The binder covers a mixed surface on MqsR, a bacterial toxin that cleaves mRNA. A helix offers small polar side chains, neighboring strands present several lysines, and a loop carries a tyrosine. The starting design is a 76-residue minibinder that lays its third helix across this surface, with support from the other two.

Target sequence: MEKNTPHYDLAVIKADVRRLGSKAFTSTAKNDGQILGLNIEEMLTVIFELQGRMLYKSMTTYADHRVWQDVYHINSFGLEIYIKVTYRPGGGPPIISFKEKSQ

Starting binder: QQLTDAEVNARIRQFVQFARPIFNRYFEQNQMPEFFELLYALAIARGFSEDEILQVQDFFDDLVRRMEEERRRRQQ

Folding the sequences together gives this model.
């Protein structure tokens, strides 16, 4: 399923990321940010720069069609960045993908 | 003892490389739900944590969507 509106509240996403700091990113997201030449503080800055108009699409996962993921595209630090945010159905911290948009 | 970020990334990269030919075969056959069922079973068999499984599933979810978009563009 797909939609052009966010499934998760961006203000809530930012609040969770603010609370978690570097722990908001998975090991793969940290590695992908490093490949882009960004440190953790710069990656956090990108998340806090997100705006609602930057939402590309919201869609369910293949692994579980009840789980939604919100995809944002943002230009920051001279890069075109793809950010995907997913929450588990039972709650808990967000799962954030962070990579170059062309990837 | 917890795995470091580097160790987790290495485990995931190796698993993705292993699973990529399997993914290609299932994608060509339009069997993506079956691929994700197999992916989960293979990750469990390798002793992946739930967080590692989610990251591997996320990788292939992204890949499948990019390959579906590329297929649509080539058919226009």
């Amino acid at each position: 399923m797909e939609k052009n509106t966010p499934h998760y509240d961006l203000a809530v996403i930012k609040a969770d990321v603010r609370r978690l700091g570097s722990k908001a990113f998975t090991s793969t997201a940290k590695n992908d940010g490093q490949i882009l030449g960004l440190n953790i503080e710069e990656m956090l800055t990108v998340i806090f720069e997100l705006q609602g108009r930057m939402l590309y699409k919201s869609m369910t996962t293949y692994a579980d069609h009840r789980v939604w993921q919100d995809v944002y595209h943002i230009n920051s630090f001279g890069l075109e960045i793809y950010i995907k945010v997913t929450y588990r159905p039972g709650g808990g911290p967000p799962i954030i993908s962070f990579k170059e948009k062309s990837q | 003892q917890q795995l470091t970020d580097a160790e987790v990334n290495a485990r995931i990269r190796q698993f993705v490389q292993f699973a990529r030919p399997i993914f290609n075969r299932y994608f060509e056959q339009n069997q993506m739900p079956e691929f994700f069922e197999l992916l989960y079973a293979l990750a469990i068999a390798r002793g992946f944590s739930e967080d590692e499984i989610l990251q591997v599933q996320d990788f292939f979810d992204d890949l499948v969507r990019r390959m579906e978009e590329e297929r649509r563009r080539r058919q226009q």

Every structure here, like every gain, loss or tie, is a computational estimate rather than a measurement. Each variant is built on the running best and compared with it.

What happens when two binder aspartates grow by one carbon, in Asp5Glu and Asp58Glu? The variant underperforms in silico. On helix 1, Asp5 hydrogen-bonds to target Ser27 and forms a salt bridge with target Lys30. On helix 3, Asp58 does the same with target Ser97 and Lys84. The variant cannot be placed reliably, and since charge is preserved, side-chain length probably matters at one or both sites.

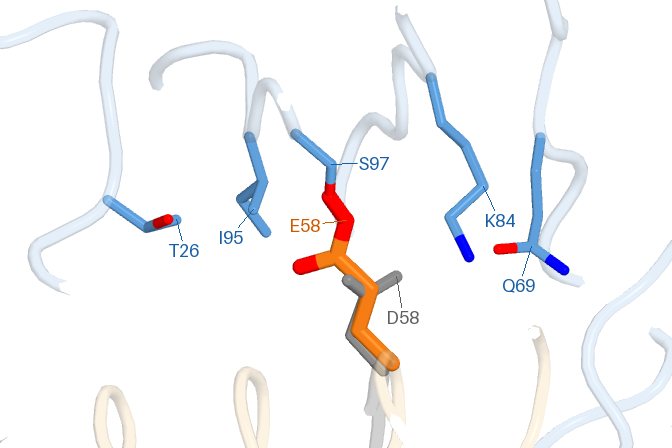
Binder edit Asp58Glu near target Lys84 and Ser97, with the old side chain gray, the new one orange and target residues blue. These views use one predicted model apiece and draw its polar contacts as dashes; some don't hold up in repeat predictions, and the text doesn't count them.

How do Leu54Val and Asp61His fare on helix 3? Together they make a poorer predicted binder. Binder Leu54 rests against target Arg88 and Ile95, while binder Asp61 hydrogen-bonds to the target's Gln69 and Tyr62 backbone. No dependable binding mode emerges, so valine's shorter reach and histidine's bulk are only possible explanations.

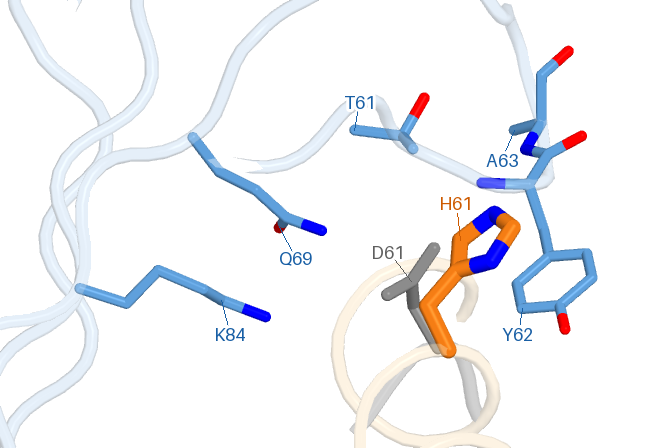
Binder edit Asp61His, overlaid on the earlier design's pose, near target Tyr62 and Gln69.

What about smaller side chains, with Val8Ser and Asp61Ala? This pair is predicted to be very harmful. Binder Val8, on helix 1, normally sits against target Ser27, and alanine cannot supply the side-chain hydrogen bonds of binder Asp61. The variant's placement is uncertain. Both replacements of Asp61 suggest that its carboxylate matters, though neither is tested alone.

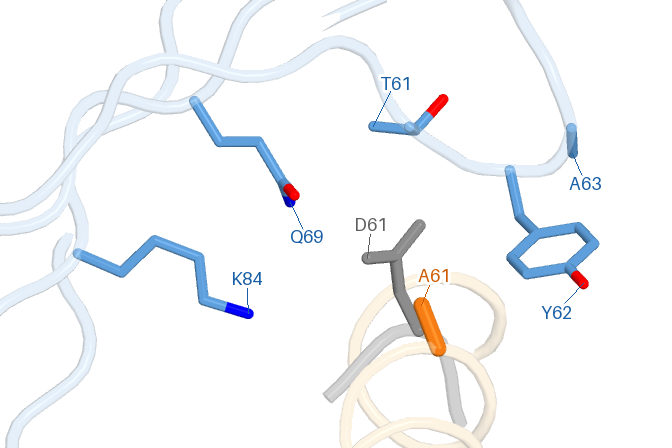
Binder edit Asp61Ala beside target Thr61, Tyr62 and Gln69.

Does removing two charges from helix 3, through Arg66Leu and Glu70Gln, make a difference? The edits are predicted to be harmless but bring no gain, so the start remains the running best. Binder Arg66 lies near the like charge of target Lys99, whereas leucine just grazes target Ser102. Binder position 70 has no lasting contact either way. Even with that possible repulsion gone and a new salt bridge from binder Asp61 to target Lys84, the result is a tie.

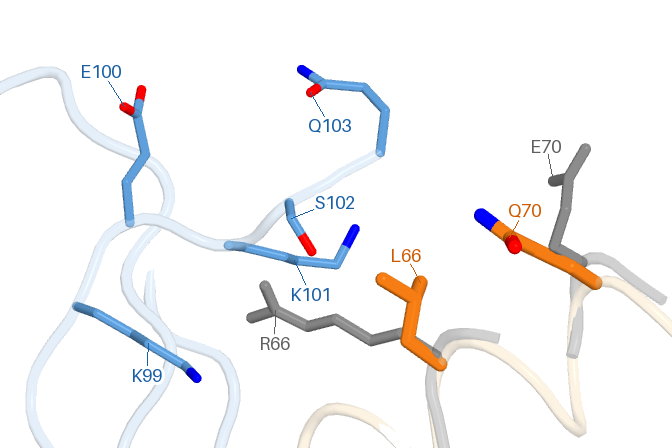
Binder edits Arg66Leu and Glu70Gln, with the target stretch from Lys99 to Gln103.

And if helix 3 takes Gln57Arg, Asp62Val and Arg66Val together? They are expected to reduce affinity sharply, and no trustworthy complex results. Binder Gln57 originally touches target Ala63, while binder Asp62 hydrogen-bonds to target Tyr82 and pairs with target Lys84 and Lys99. Losing an acid between two lysines is a plausible cause, although the other edits may contribute.

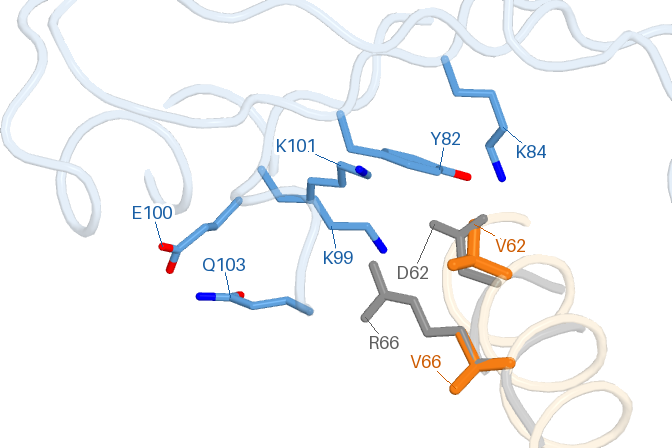
Binder edits Asp62Val and Arg66Val, overlaid on the earlier design's pose, near target Tyr82, Lys84 and Lys99.

What comes of making two helix 3 glutamines hydrophobic, with Gln55Phe and Gln57Met? The combination is computed to be strongly unfavorable. Binder Gln55 nestles against target Thr26 and Thr28, hydrogen-bonding to both the backbone and side chain of the latter. Phenylalanine cannot make those bonds. With the variant's position unresolved, the effect of methionine near target Ala63 is unknown.

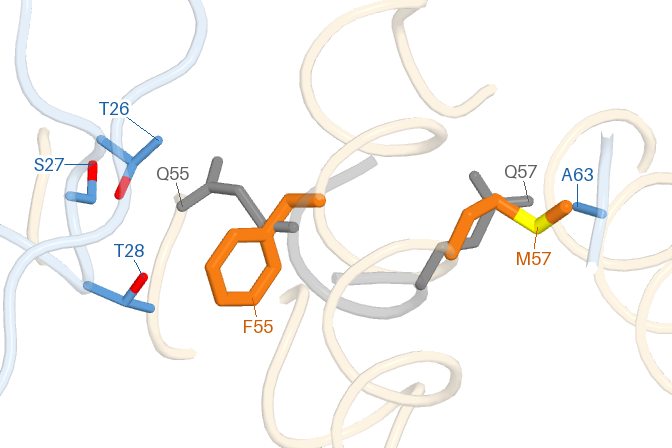
Binder edits Gln55Phe and Gln57Met, with target Thr26, Thr28 and Ala63.

How does the design respond to Val64Ala and Arg65His, further along helix 3? It outperforms the start by a wide margin in silico and becomes the running best. Alanine still touches target Tyr62, and histidine keeps arginine's contacts with target Met59, Tyr62 and the Thr60 backbone. Binder Glu69 gains a hydrogen bond to target Tyr56, and binder Asp61 meets target Thr61, while binder Gln57 and Glu68 lose contacts. Smaller side chains may let the helix settle better, and less positive charge may suit the lysine-rich surface.

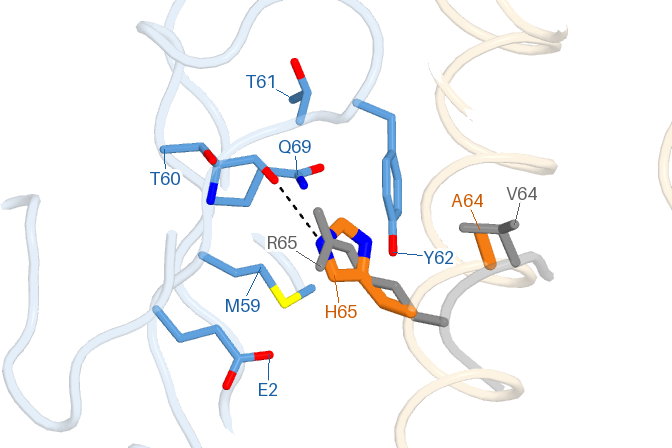
Binder edits Val64Ala and Arg65His beside target Met59, Thr60 and Tyr62.

On this new background, what do Gln29Ala and Gln55Arg do? They give a poorer predicted binder. Binder position 29, on helix 1, has no stable target contact before or after. Arginine at binder position 55 keeps one hydrogen bond to target Thr28 but gives up glutamine's packing and backbone bond. Binder Asp5 also lets go of target Ser27 and Lys30, suggesting that the disturbance spreads.

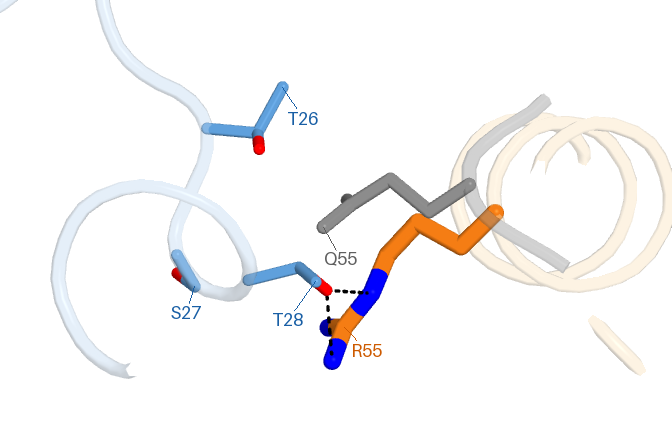
Binder edit Gln55Arg near target Thr26, Ser27 and Thr28.

What if helix 3 carries two more rings, from Asp58Tyr and Ala64Phe? The variant underperforms badly in silico, with no convincing docked arrangement. Tyrosine lacks the charge that pairs binder Asp58 with target Lys84. Phenylalanine may also crowd target Tyr62, where both valine and alanine fit.

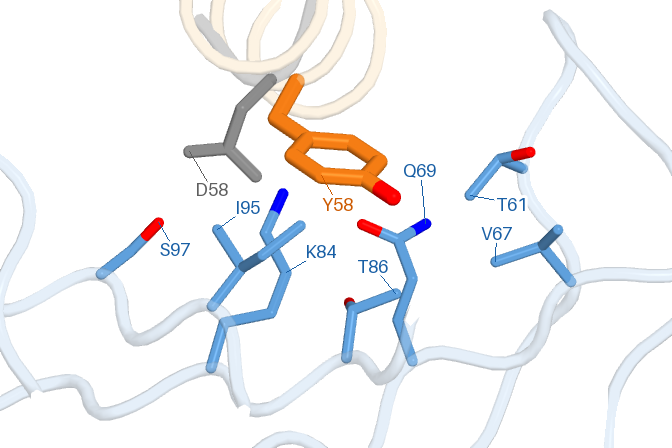
Binder edit Asp58Tyr among target Gln69, Lys84, Ile95 and Ser97.

Where do Val8Ala, Asn9Phe and Met32Tyr lead? The trio is computed to be unfavorable. On helix 1, alanine hardly reaches target Ser27, and phenylalanine lies against target Thr28 and Asn31 without asparagine's hydrogen bonds. On helix 2, tyrosine keeps methionine's contact with target Tyr62. Binder Gln55 gains a bond to target Ser27, but binder Asp5, Ile12 and Gln55 each lose a contact, which suggests a looser fit on the target helix.

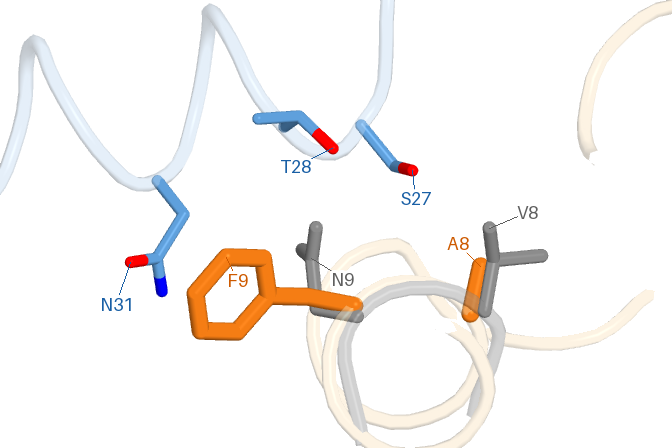
Binder edits Asn9Phe and Val8Ala facing target Ser27, Thr28 and Asn31.

How do three familiar edits, Asp5Glu, Gln55Arg and Arg66Leu, behave together? They are expected to reduce affinity substantially. Glutamate loses the salt bridge to target Lys30, arginine holds target Thr28 without the backbone bond, and leucine finds no steady partner. Binder Val8 and Asn9 also lose contact with target Ser27, so a dislodged helix 1 may be much of the problem.

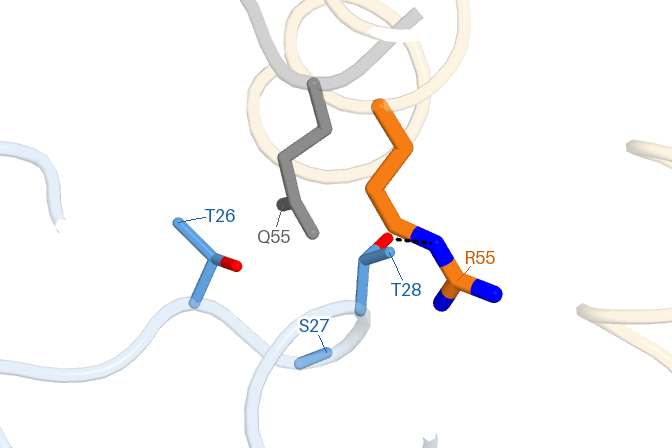
Binder edit Gln55Arg alongside target Thr26, Ser27 and Thr28.

What is the effect of enlarging two rings, with Phe36Trp and His65Tyr? The result is a much poorer predicted binder. Tryptophan, on helix 2, still meets target Tyr62 and Ala63, and tyrosine retains histidine's contacts. The losses lie elsewhere: binder Met32, Gln55 and Asp62 stop packing against target Tyr62, Thr28 and Tyr82, respectively. Extra bulk may shift the binder, though the contacts only partly explain so large a drop.

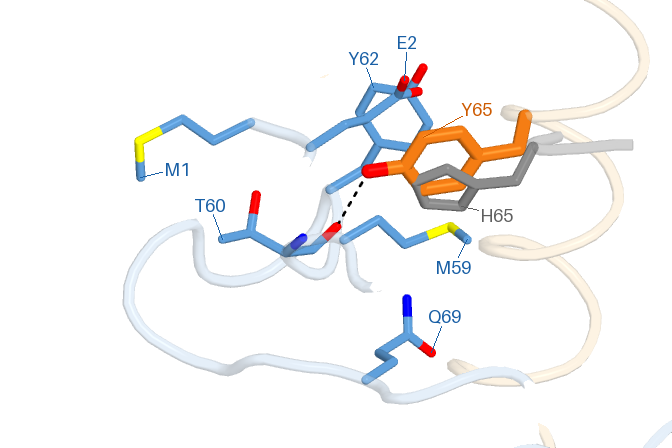
Binder edit His65Tyr near target Met59, Thr60 and Tyr62.

Do Phe15Met and Arg66Lys change the picture? They are predicted to be helpful, and both join the running best. Binder position 15, on helix 1, has no persistent target contact with either residue. At binder position 66, arginine brushes target Lys99, Glu100 and Ser102, while lysine brushes target Gln103. These faint contacts do not explain the gain.

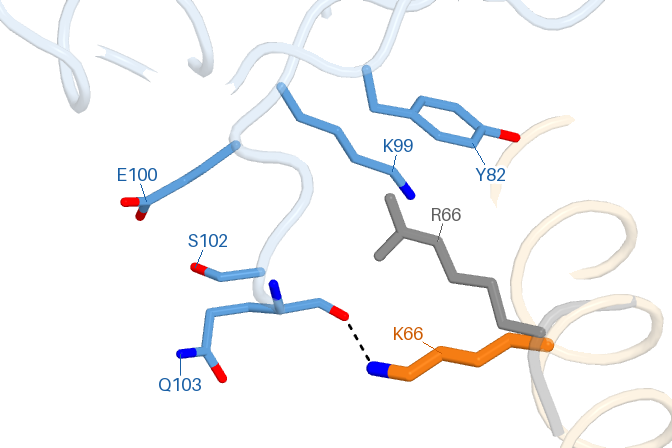
Binder edit Arg66Lys near target Lys99, Ser102 and Gln103.

What follows from a charge reversal, Asp5Lys, paired with Leu54Val? The pair is computed to be highly unfavorable. Lysine only skims target Ser27 and Lys30, putting a like charge where a salt bridge stood, and binder Val8 and Asn9 lose contacts with the target helix. Valine keeps target Ile95 but no longer reaches target Arg88. Either loss could matter, as both binder positions also feature in earlier setbacks.

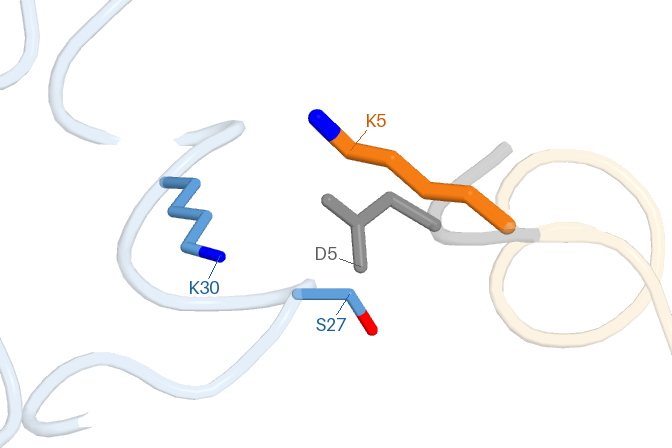
Binder edit Asp5Lys beside target Ser27 and Lys30.

How about Asp62Leu with Arg72Tyr on helix 3? This variant underperforms the running best by a long way in silico. Leucine lies against target Tyr82 and Lys99 but cannot reproduce aspartate's hydrogen bond or salt bridges. Tyrosine gives up binder Arg72's salt bridge to target Glu2 and finds no replacement. Packing appears to be a poor substitute for charge pairing here.

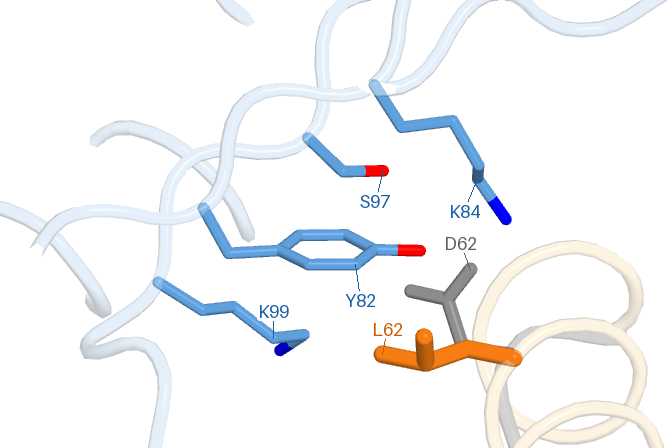
Binder edit Asp62Leu among target Tyr82, Lys84 and Lys99.

What do Glu69Met and Arg72Asn bring to the far end of helix 3? They are predicted to be severely harmful. Binder Glu69 hydrogen-bonds to target Tyr56 and pairs with target Lys57, whereas methionine makes only glancing contact with that tyrosine. Asparagine loses the bridge to target Glu2, and binder Asp62 loses its packing against target Tyr82. The lost attractions seem to outweigh any relief from removing arginine's charge near target Lys57.

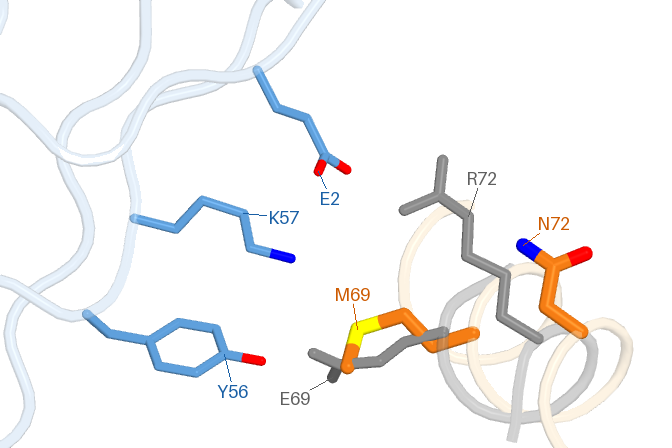
Binder edits Glu69Met and Arg72Asn, with target Glu2, Tyr56 and Lys57.

What happens with Val8Ile, Phe59Ile and Phe60Asn? They are expected to enhance affinity, and all are kept. Binder Ile8 maintains the contact with target Ser27. On helix 3, neither phenylalanine has a steady target contact, but the new Ile59 reaches target Thr28, while binder Asn60 stays unengaged. Binder Asn9 trades its bonds to the target backbone for one to target Asn31, and binder Arg13 gains a salt bridge to target Asp32. Helix 1 seems to reseat, though no single edit can take the credit.

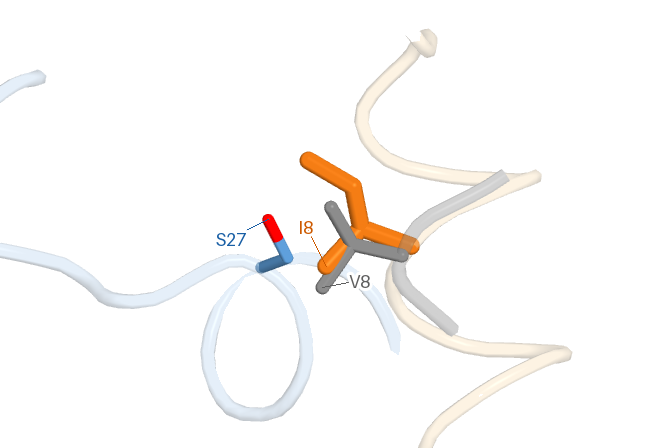
Binder edit Val8Ile against target Ser27.

That variant is the best overall, a far better predicted binder than the start, with a confidently modelled interface. It carries Val8Ile, Phe15Met, Phe59Ile, Phe60Asn, Val64Ala, Arg65His and Arg66Lys.

Final binder: QQLTDAEINARIRQMVQFARPIFNRYFEQNQMPEFFELLYALAIARGFSEDEILQVQDINDDLAHKMEEERRRRQQ

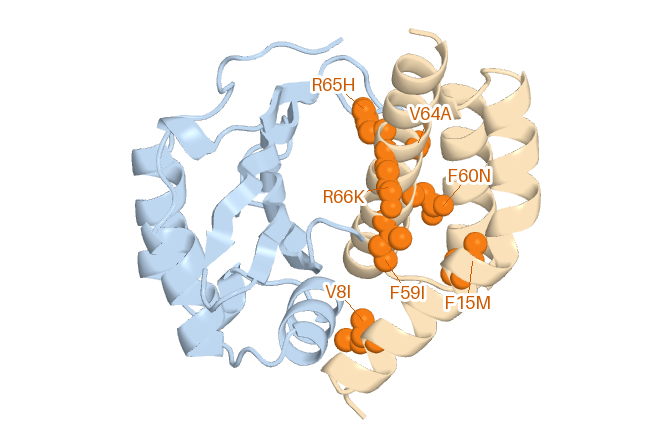
The final complex, with the target pale blue, the binder pale orange and side chains that differ from the start as orange spheres.

Because the edits always come in groups, the lessons for individual positions are inferences. The predictions favor an acidic face on helix 3, with binder Asp58, Asp62 and Glu69 meeting the target's Lys84, Lys99 and Lys57. Binder Asp61 adds hydrogen bonds at the target's Gln69 and Tyr62 backbone, and binder Arg72 pairs with target Glu2.

At the target helix, they favor binder Asp5, Asn9, Arg13 and Gln55 for polar contacts, supported by isoleucines at binder positions 8, 12 and 59. Around target Tyr62, they favor moderate packing from binder Met32 and Phe36, with a small Ala64 and a compact His65. Binder position 66 looks comparatively tolerant. The designs predicted to bind best avoid neutralizing, reversing or lengthening the key acids, replacing binder Gln55, shortening binder Leu54, or adding larger rings around the target's tyrosine loop.